The surface covered by the binder was chiefly one helix of the target, an NTP pyrophosphohydrolase MazG-like domain-containing protein. Along that helix, nonpolar side chains were interspersed with negatively charged glutamates. The binder was a 90-residue minibinder that met this surface with two helices. All structures and binding changes came from computational predictions of each variant's interface, and none was measured.

Target sequence: MINTSSKNDYLPATVQNITLWHYEKDIVHNGDENVQLMKLEEELCEVIEAFCEGHSHEHCKEEIGDMIVVLINLCERRGYSLAECANTAFQKINKRKGKTINGGFVKEEDLK

Starting binder sequence: MTKKERKAKFPKLLLKKFEASLPLIAYKVIYRRRRRENGEGGKDPIDLLLEELIEEEKRKVKESKRQLLQVIEESRRAKRNGDDDDDDDN

This is the structural model for those sequences.
């Protein structure tokens, strides 16, 4: 495991603050999962559009962040955390073999 | 609408909305690129077709969202009334 510090080592605190915000606004217990699923679709579309149109870096960061906020809510509603979900994905990708072709990672089984 | 019907209908409506949202983005990107390259020049038949396609997909997105919000509201109303007192909404 690589464990490094960086100047922008505020991710855990930011995720905790967003998580707390969801509970302070009562969006986890009183909210609606289907509302969050609808928001997730909309934020994905906003991210895609922002990147395809070449919007400013600040706008693109904003849209990515908005999607992260929705993902945190979906995690909390199901009793997960963003960290658990990210680690689950990391464990899977950490075992993948393959290489980068044309800017995208291609799994070894797809090269055969 | 029953709880079973709402659980079955919501994913179909969400996918339908997404199916319209993707071509809408594509048409808007193509249209805006063409307008930037042509400056303040007049619209040609392709520009007019893109405008019509954009409006059609916008209508589909708007209608799908209206139906999604309706399903959401019915689910919240049922919970307020105790008709769907079931904590397993997944």
């Amino acid at each position: 495991m690589i464990n490094t510090s960086s100047k922008n080592d505020y991710l855990p605190a930011t995720v905790q603050n967003i998580t707390l915000w969801h509970y302070e606004k009562d969006i986890v217990h009183n909210g609606d999962e289907n509302v969050q699923l609808m928001k997730l679709e909309e934020e994905l579309c906003e991210v895609i559009e922002a990147f395809c149109e070449g919007h400013s870096h600040e706008h693109c960061k904003e849209e990515i962040g908005d999607m992260i906020v929705v993902l945190i809510n979906l995690c909390e509603r199901r009793g997960y955390s963003l960290a658990e979900c990210a680690n689950t994905a990391f464990q899977k990708i950490n075992k993948r073999k393959g290489k980068t072709i044309n800017g995208g990672f291609v799994k070894e089984e797809d090269l055969k | 609408m029953t709880k079973k019907e709402r659980k079955a209908k919501f994913p179909k409506l969400l996918l339908k909305k997404f199916e319209a949202s993707l071509p809408l983005i594509a048409y808007k990107v193509i249209y805006r690129r063409r307008r930037r390259e042509n400056g303040e020049g007049g619209k040609d038949p392709i520009d007019l077709l893109l405008e019509e396609l954009i409006e059609e997909e916008k209508r589909k997105v708007k209608e799908s969202k209206r139906q999604l919000l309706q399903v959401i509201e019915e689910s919240r109303r049922a919970k307020r009334n105790g008709d769907d007192d079931d904590d397993d909404d997944n």

On the binder's first helix, Phe10, Leu14, Phe18 and Ile25 formed a nonpolar stripe against the target, while Lys17, Lys28 and Arg32 paired with its glutamates. The second helix lay over target Asn34, Val35 and Met38. Each trial modified the best design so far, called the incumbent.

Trial 1 combined L14F and L69V. Binder Leu14 had rested against target Leu37 and Glu41, and Leu69 against target Met38. The pair greatly weakened predicted binding and was dropped. The variant could not be placed reliably on the target. Adding bulk on one helix while removing it from the other may have spoiled the fit.

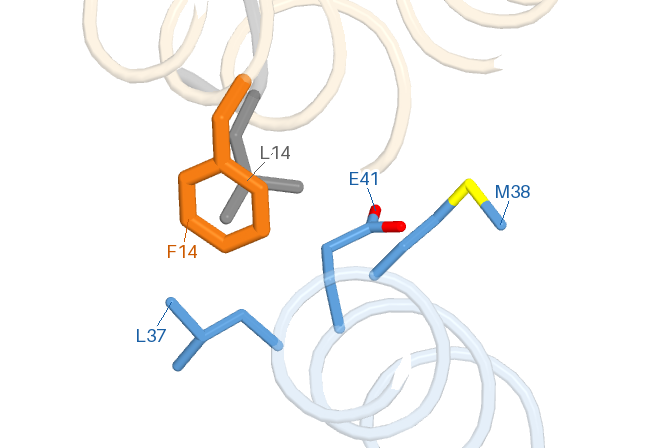
The L14F substitution is shown with the old side chain in gray, the new one in orange, and target Leu37, Met38 and Glu41 in blue. In every panel, a dashed line is a polar contact in that particular model; only those that persist from model to model count as bonds in the text.

Trial 2 made E40P in a binder loop, where Glu40 had no lasting contact with the target. In predicted binding, the variant and the incumbent roughly tied, so the incumbent stayed. Pro40 did not engage the target either, and a new contact between binder Val29 and target Cys52 brought no evident benefit.

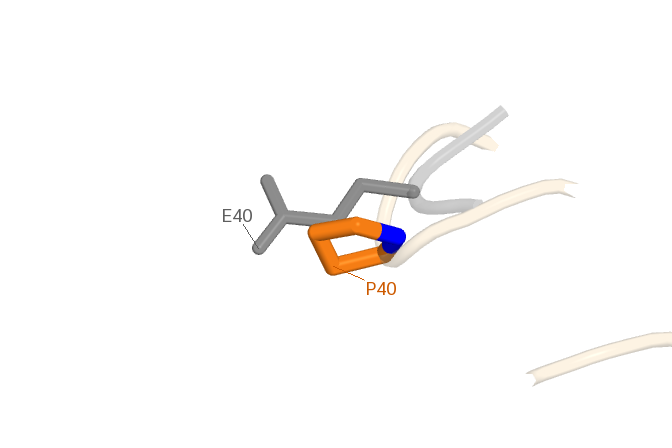
The E40P site is shown, with no target residue near enough to draw.

Trial 3 made K79R on the second helix, where Lys79 had no regular partner on the target. With this substitution, affinity was expected to stay about level, and the variant was set aside. Arg79 kept the positive charge and likewise found no partner in this design.

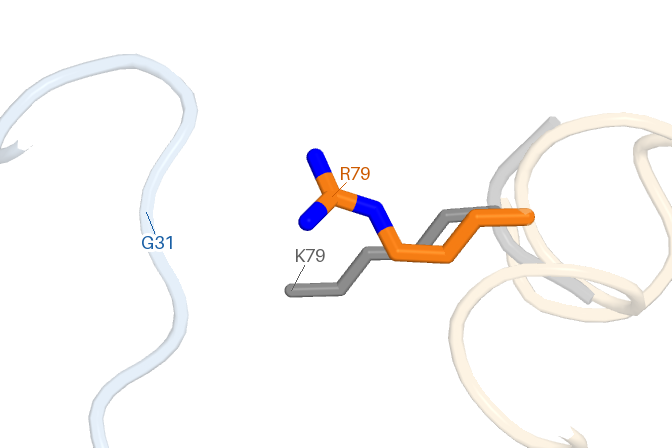
The K79R substitution is shown near target Gly31.

Trial 4 combined L68A, R76Q and K79R on the second helix. Leu68 had grazed target Met38, Arg76 had hydrogen-bonded to the backbone of target Asn30, and Lys79 had been unpaired. Relative to the incumbent, the set sharply lowered predicted affinity and was discarded. No dependable binding arrangement emerged. Shortening Leu68 may have removed useful cover for target Met38, though that substitution was not tested alone.

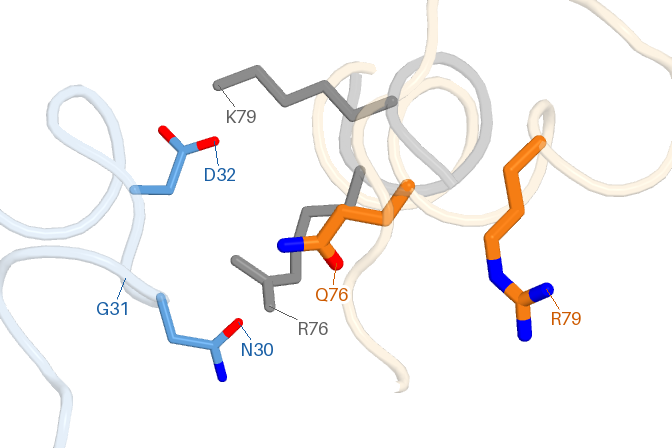
R76Q and K79R are shown with target Asn30, Gly31 and Asp32.

Trial 5 combined K28S, L68M and R76K. Binder Lys28 had formed a salt bridge with target Glu49, while Leu68 had brushed target Met38 and Arg76 had reached the Asn30 backbone. When these entered the incumbent, modelled binding was weakened, and they were not kept. The binder's placement was uncertain. Serine could not supply a salt bridge, which was one plausible cost among the three changes.

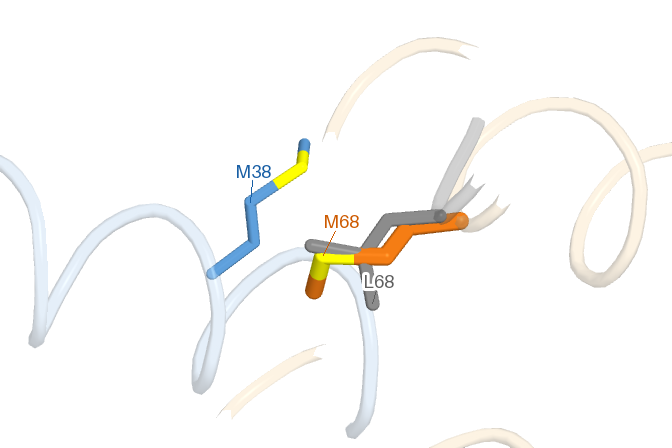
The L68M substitution is shown beside target Met38.

Trial 6 combined K7Q, R76Q and K79R. Of the old residues, only Arg76 had held the target, through the Asn30 backbone; Lys7 sat early in the first helix. The set strengthened predicted binding and became the incumbent. Gln76 now hydrogen-bonded to Asp32 in a target loop, and Arg79 formed a salt bridge with the same residue, while Gln7 had no steady partner. Binder Lys17 gained packing against target Glu42, whereas Leu14 lost target Leu37 and Ile72 lost target Met38.

Two side chains converging on one carboxylate offered a likely explanation. Because trial 4 had also carried R76Q and K79R, however, the different result depended on keeping Leu68, adding K7Q, or both.

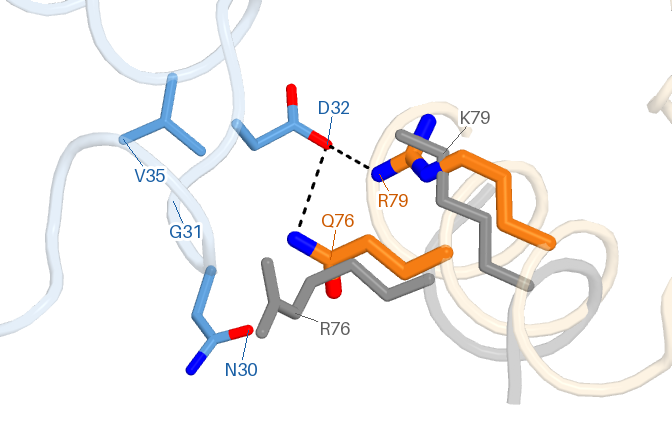
R76Q and K79R are shown with target Asn30, Gly31, Asp32 and Val35.

Trial 7 made E52R on the second helix, where Glu52 had no persistent target contact. The comparison of predicted binding went heavily to the incumbent, which was retained. The variant had no trustworthy placement, and the contacts did not explain the loss. Reversing the charge might have disturbed interactions within the binder.

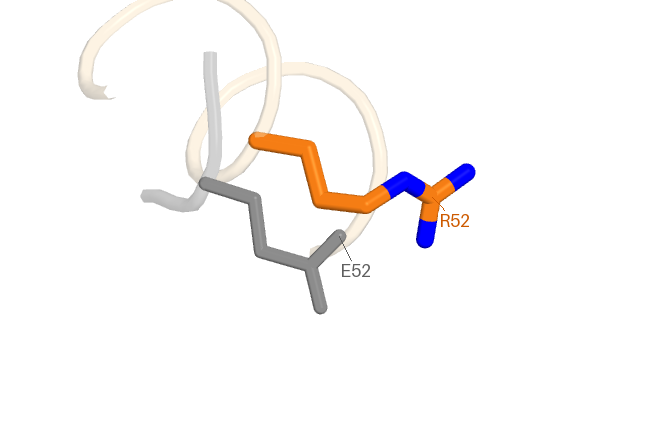
The E52R site is shown, with no target residue within drawing range.

Trial 8 paired I25E with I72L. Binder Ile25 had lain against target Cys45, Ile48 and Glu49, and Ile72 against target Asn34 and Val35. With both changes, affinity was expected to fall steeply, and neither was kept. No reliable complex was obtained. A carboxylate at position 25 would have faced nonpolar side chains and a like charge, making I25E the likelier cause, although I72L could have contributed.

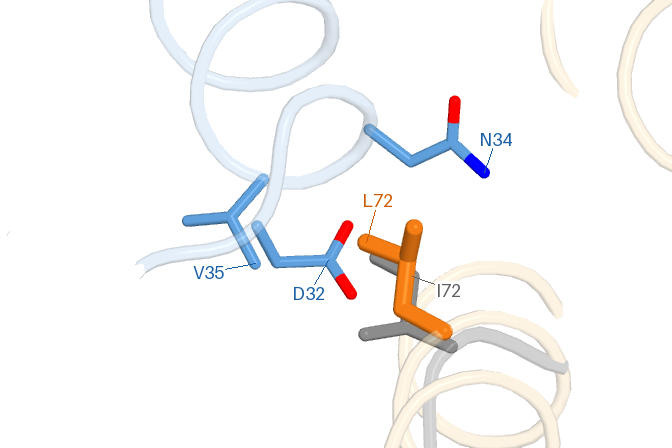
I72L is shown near target Asp32, Asn34 and Val35, with the variant laid onto the earlier design's pose.

Trial 9 combined F10L, F18M and S21Q on the first helix. Phe10 had covered target Asn34 and Leu37, Phe18 had covered target Glu41, Leu44 and Cys45, and Ser21 had hydrogen-bonded to that Glu41. Against the incumbent baseline, the set greatly lowered computed affinity and was rejected. Its contacts could not be assigned with confidence. Losing two broad aromatic surfaces, crowding the serine's site, or both may have been responsible.

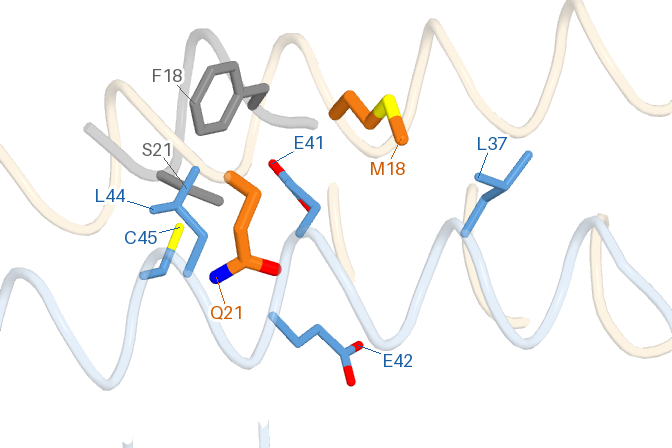
F18M and S21Q are shown with target Leu37, Glu41, Glu42, Leu44 and Cys45.

Trial 10 paired L22F with L69V. Binder Leu22 had only skimmed target Ile48, and Leu69 had pressed on target Met38. Once the pair was introduced, predicted binding was much weaker, so the incumbent stood. Phe22 packed against target Ile48, and both Val69 and Ile72 touched target Met38, but binder Phe18 lost target Cys45. The larger ring may have shifted the first helix. L69V had also been part of the large loss in trial 1, so valine, shorter and less suited to helices than leucine, was another suspect.

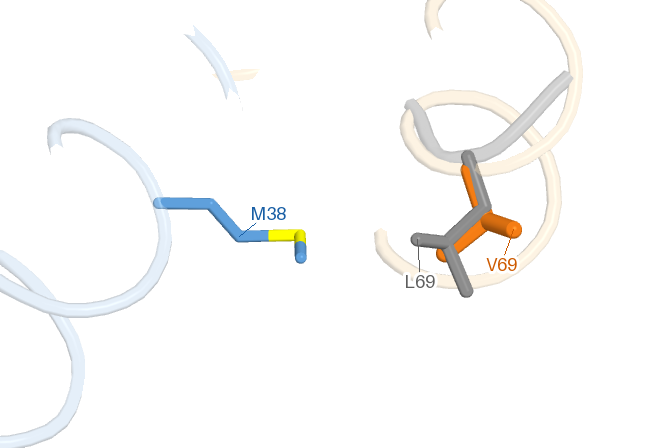
The L69V substitution is shown beside target Met38.

Trial 11 made P23K within the first helix, where Pro23 had not engaged the target. The substitution strengthened predicted binding and was carried forward. Lys23 made no lasting contact itself, but nearby Ser21 now packed against target Cys45. Proline lacks the backbone hydrogen needed for regular helical bonding, so its replacement probably let this stretch sit better. Added positive charge may also have suited the acidic surface.

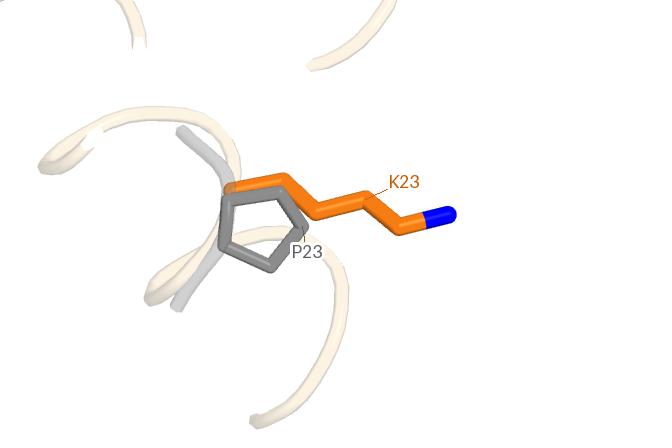
The P23K site is shown, with no target residue close enough to appear.

Trial 12 combined the loop substitutions E40P and D87E with S64L on the second helix. None of the old residues had touched the target consistently. Predicted binding came out about even between variant and incumbent, and the incumbent remained. The new residues also stayed out of the interface, which probably explained the tie, although binder Lys17 lost its packing against target Glu42.

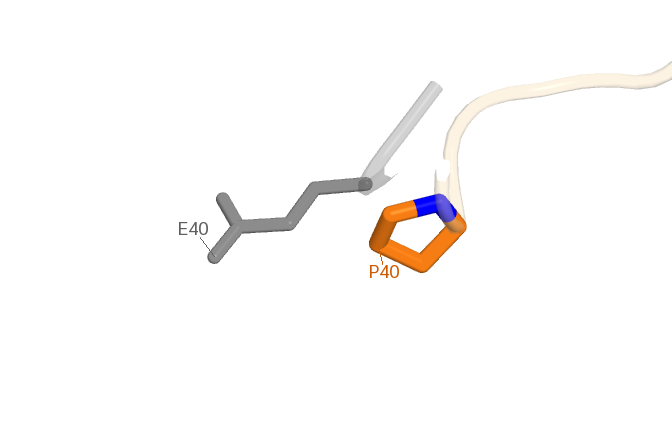
The E40P substitution is shown, with no target residue near enough to include.

Trial 13 paired K4R with P11A early in the first helix, where neither old residue had a stable target contact. With this pair, affinity was expected to increase, and the variant became the incumbent. Neither new residue engaged the target, but binder Gln7, introduced in trial 6, now hydrogen-bonded to target Asn34. Helix-favoring alanine in place of proline may have helped position Gln7, though a contribution from K4R could not be excluded.

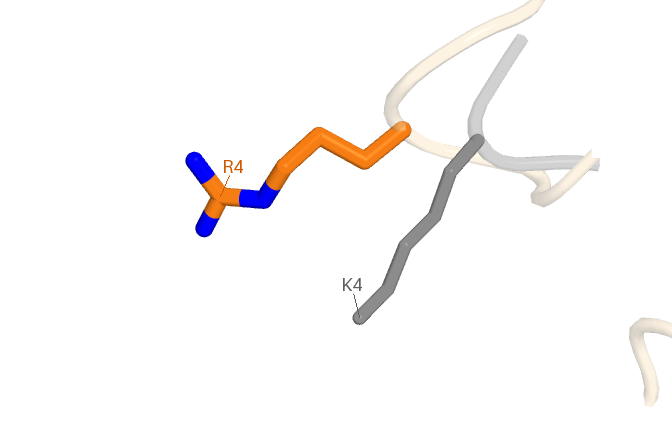
The K4R site is shown, with no target residue within drawing range.

Trial 14 made L69F, changing a binder leucine that lay against target Met38. It kept predicted affinity near the incumbent's baseline and was not adopted. Phe69 preserved the contact, and binder Phe10 and Leu14 also reached Met38. The site apparently had room for a larger nonpolar side chain, but the extra contacts brought no clear gain.

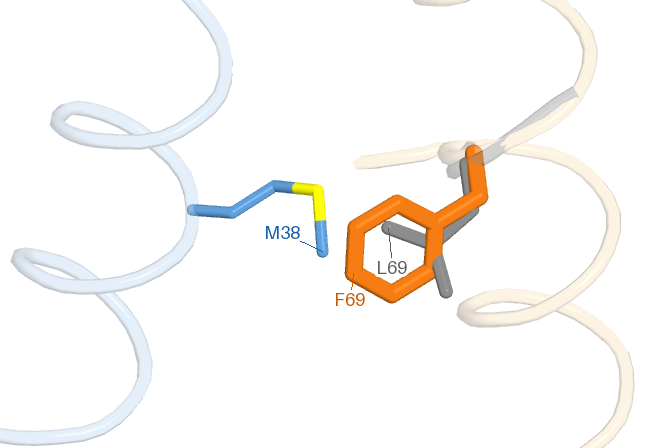
The L69F substitution is shown beside target Met38.

Trial 15 made N38Y late in the first helix, where binder Asn38 had no sustained target contact. When it was introduced, modelled binding was left essentially unchanged, and the incumbent stayed. Tyr38 found no partner either, presumably because it lay outside the binding face.

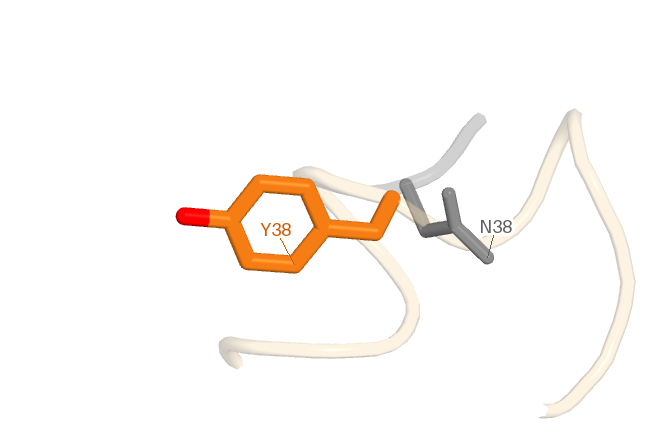
The N38Y site is shown, with no target residue close enough to draw.

Trial 16 combined S21G, I25A and L68Y. Binder Ser21 had hydrogen-bonded to target Glu41 and touched Cys45, Ile25 had covered target Cys45, Ile48 and Glu49, and Leu68 by now rested on target Met38. The set greatly weakened predicted binding and was dropped. No convincing docked arrangement remained. Glycine and alanine probably stripped away a hydrogen bond and packing, and tyrosine may have crowded Met38, but these effects were not separated.

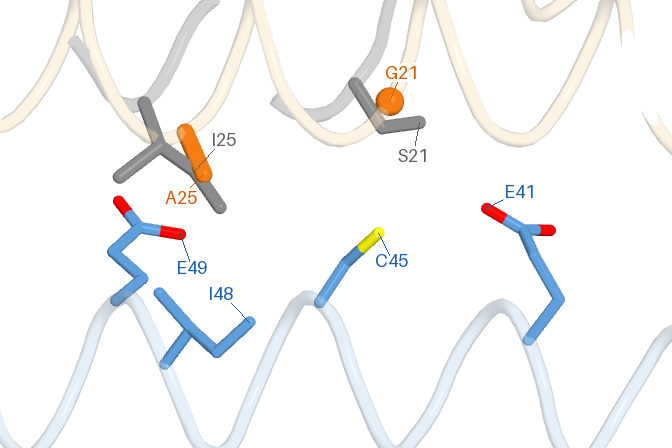
I25A and S21G are shown with target Glu41, Cys45, Ile48 and Glu49.

Trial 17 combined F10Y, I25L and R79K. Binder Phe10 had contacted target Asn34 and Leu37, Ile25 had contacted target Cys45, Ile48 and Glu49, and Arg79 had paired with target Asp32. In predicted binding, the incumbent held a wide advantage and was kept. Tyr10 stayed on Asn34 and hydrogen-bonded to its backbone but lost Leu37, Leu25 lost Cys45, and Lys79 no longer held Asp32. The bond from binder Gln7 to target Asn34 and the salt bridge from binder Lys28 to target Glu49 also disappeared. Each change was chemically conservative, which suggested that exact shape mattered at one or more of these positions.

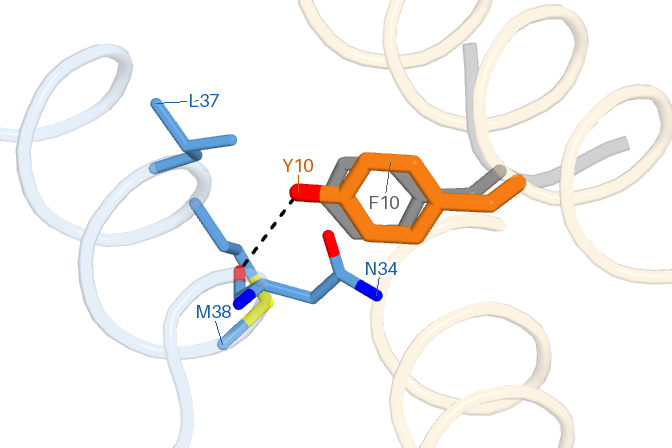
The F10Y substitution is shown with target Asn34, Leu37 and Met38.

The best design overall was the variant from trial 13, carrying K4R, K7Q, P11A, P23K, R76Q and K79R. Its predicted binding was far better than that of the start, and its interface was modelled with confidence.

Final binder sequence: MTKRERQAKFAKLLLKKFEASLKLIAYKVIYRRRRRENGEGGKDPIDLLLEELIEEEKRKVKESKRQLLQVIEESQRARRNGDDDDDDDN

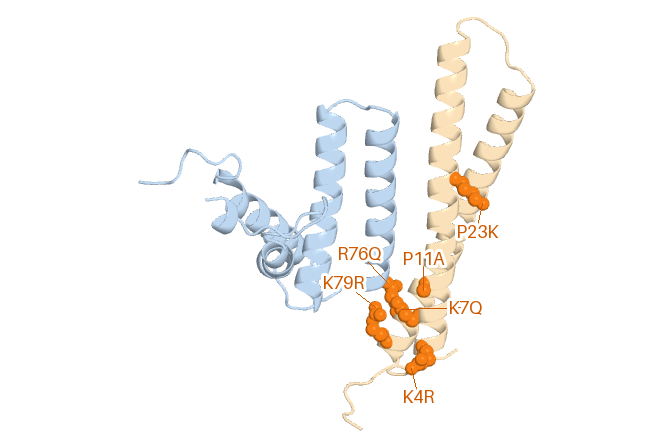
The final complex is shown with the target in pale blue, the binder in pale orange, and side chains that differ from the start as orange spheres.

The predictions favored a binder that laid a closely fitted nonpolar stripe along the target helix. On the binder's first helix, this meant aromatic Phe10 and Phe18, aliphatic Leu14 and Val29, small polar Ser21 facing target Glu41, and branched Ile25 over target Cys45 and Ile48. On the second, it meant Ile72 against target Asn34 and Val35, with Leu68 and either leucine or phenylalanine at position 69 over target Met38.

Around that stripe, they favored positive side chains for the target's acids: Lys17 for Glu41 and Glu42, Lys65 for Glu42, Lys28 for Glu49, and Arg32 for Glu49 and Glu53. One end of the site was held by binder Gln76 and Arg79 on target Asp32, and by binder Gln7 on target Asn34. The preferred designs had shed prolines from the first helix and avoided charge reversal at binder Glu52. Shrinking or reshaping the packing residues, or placing an acid among them, was generally disfavored, although that evidence came from combined substitutions.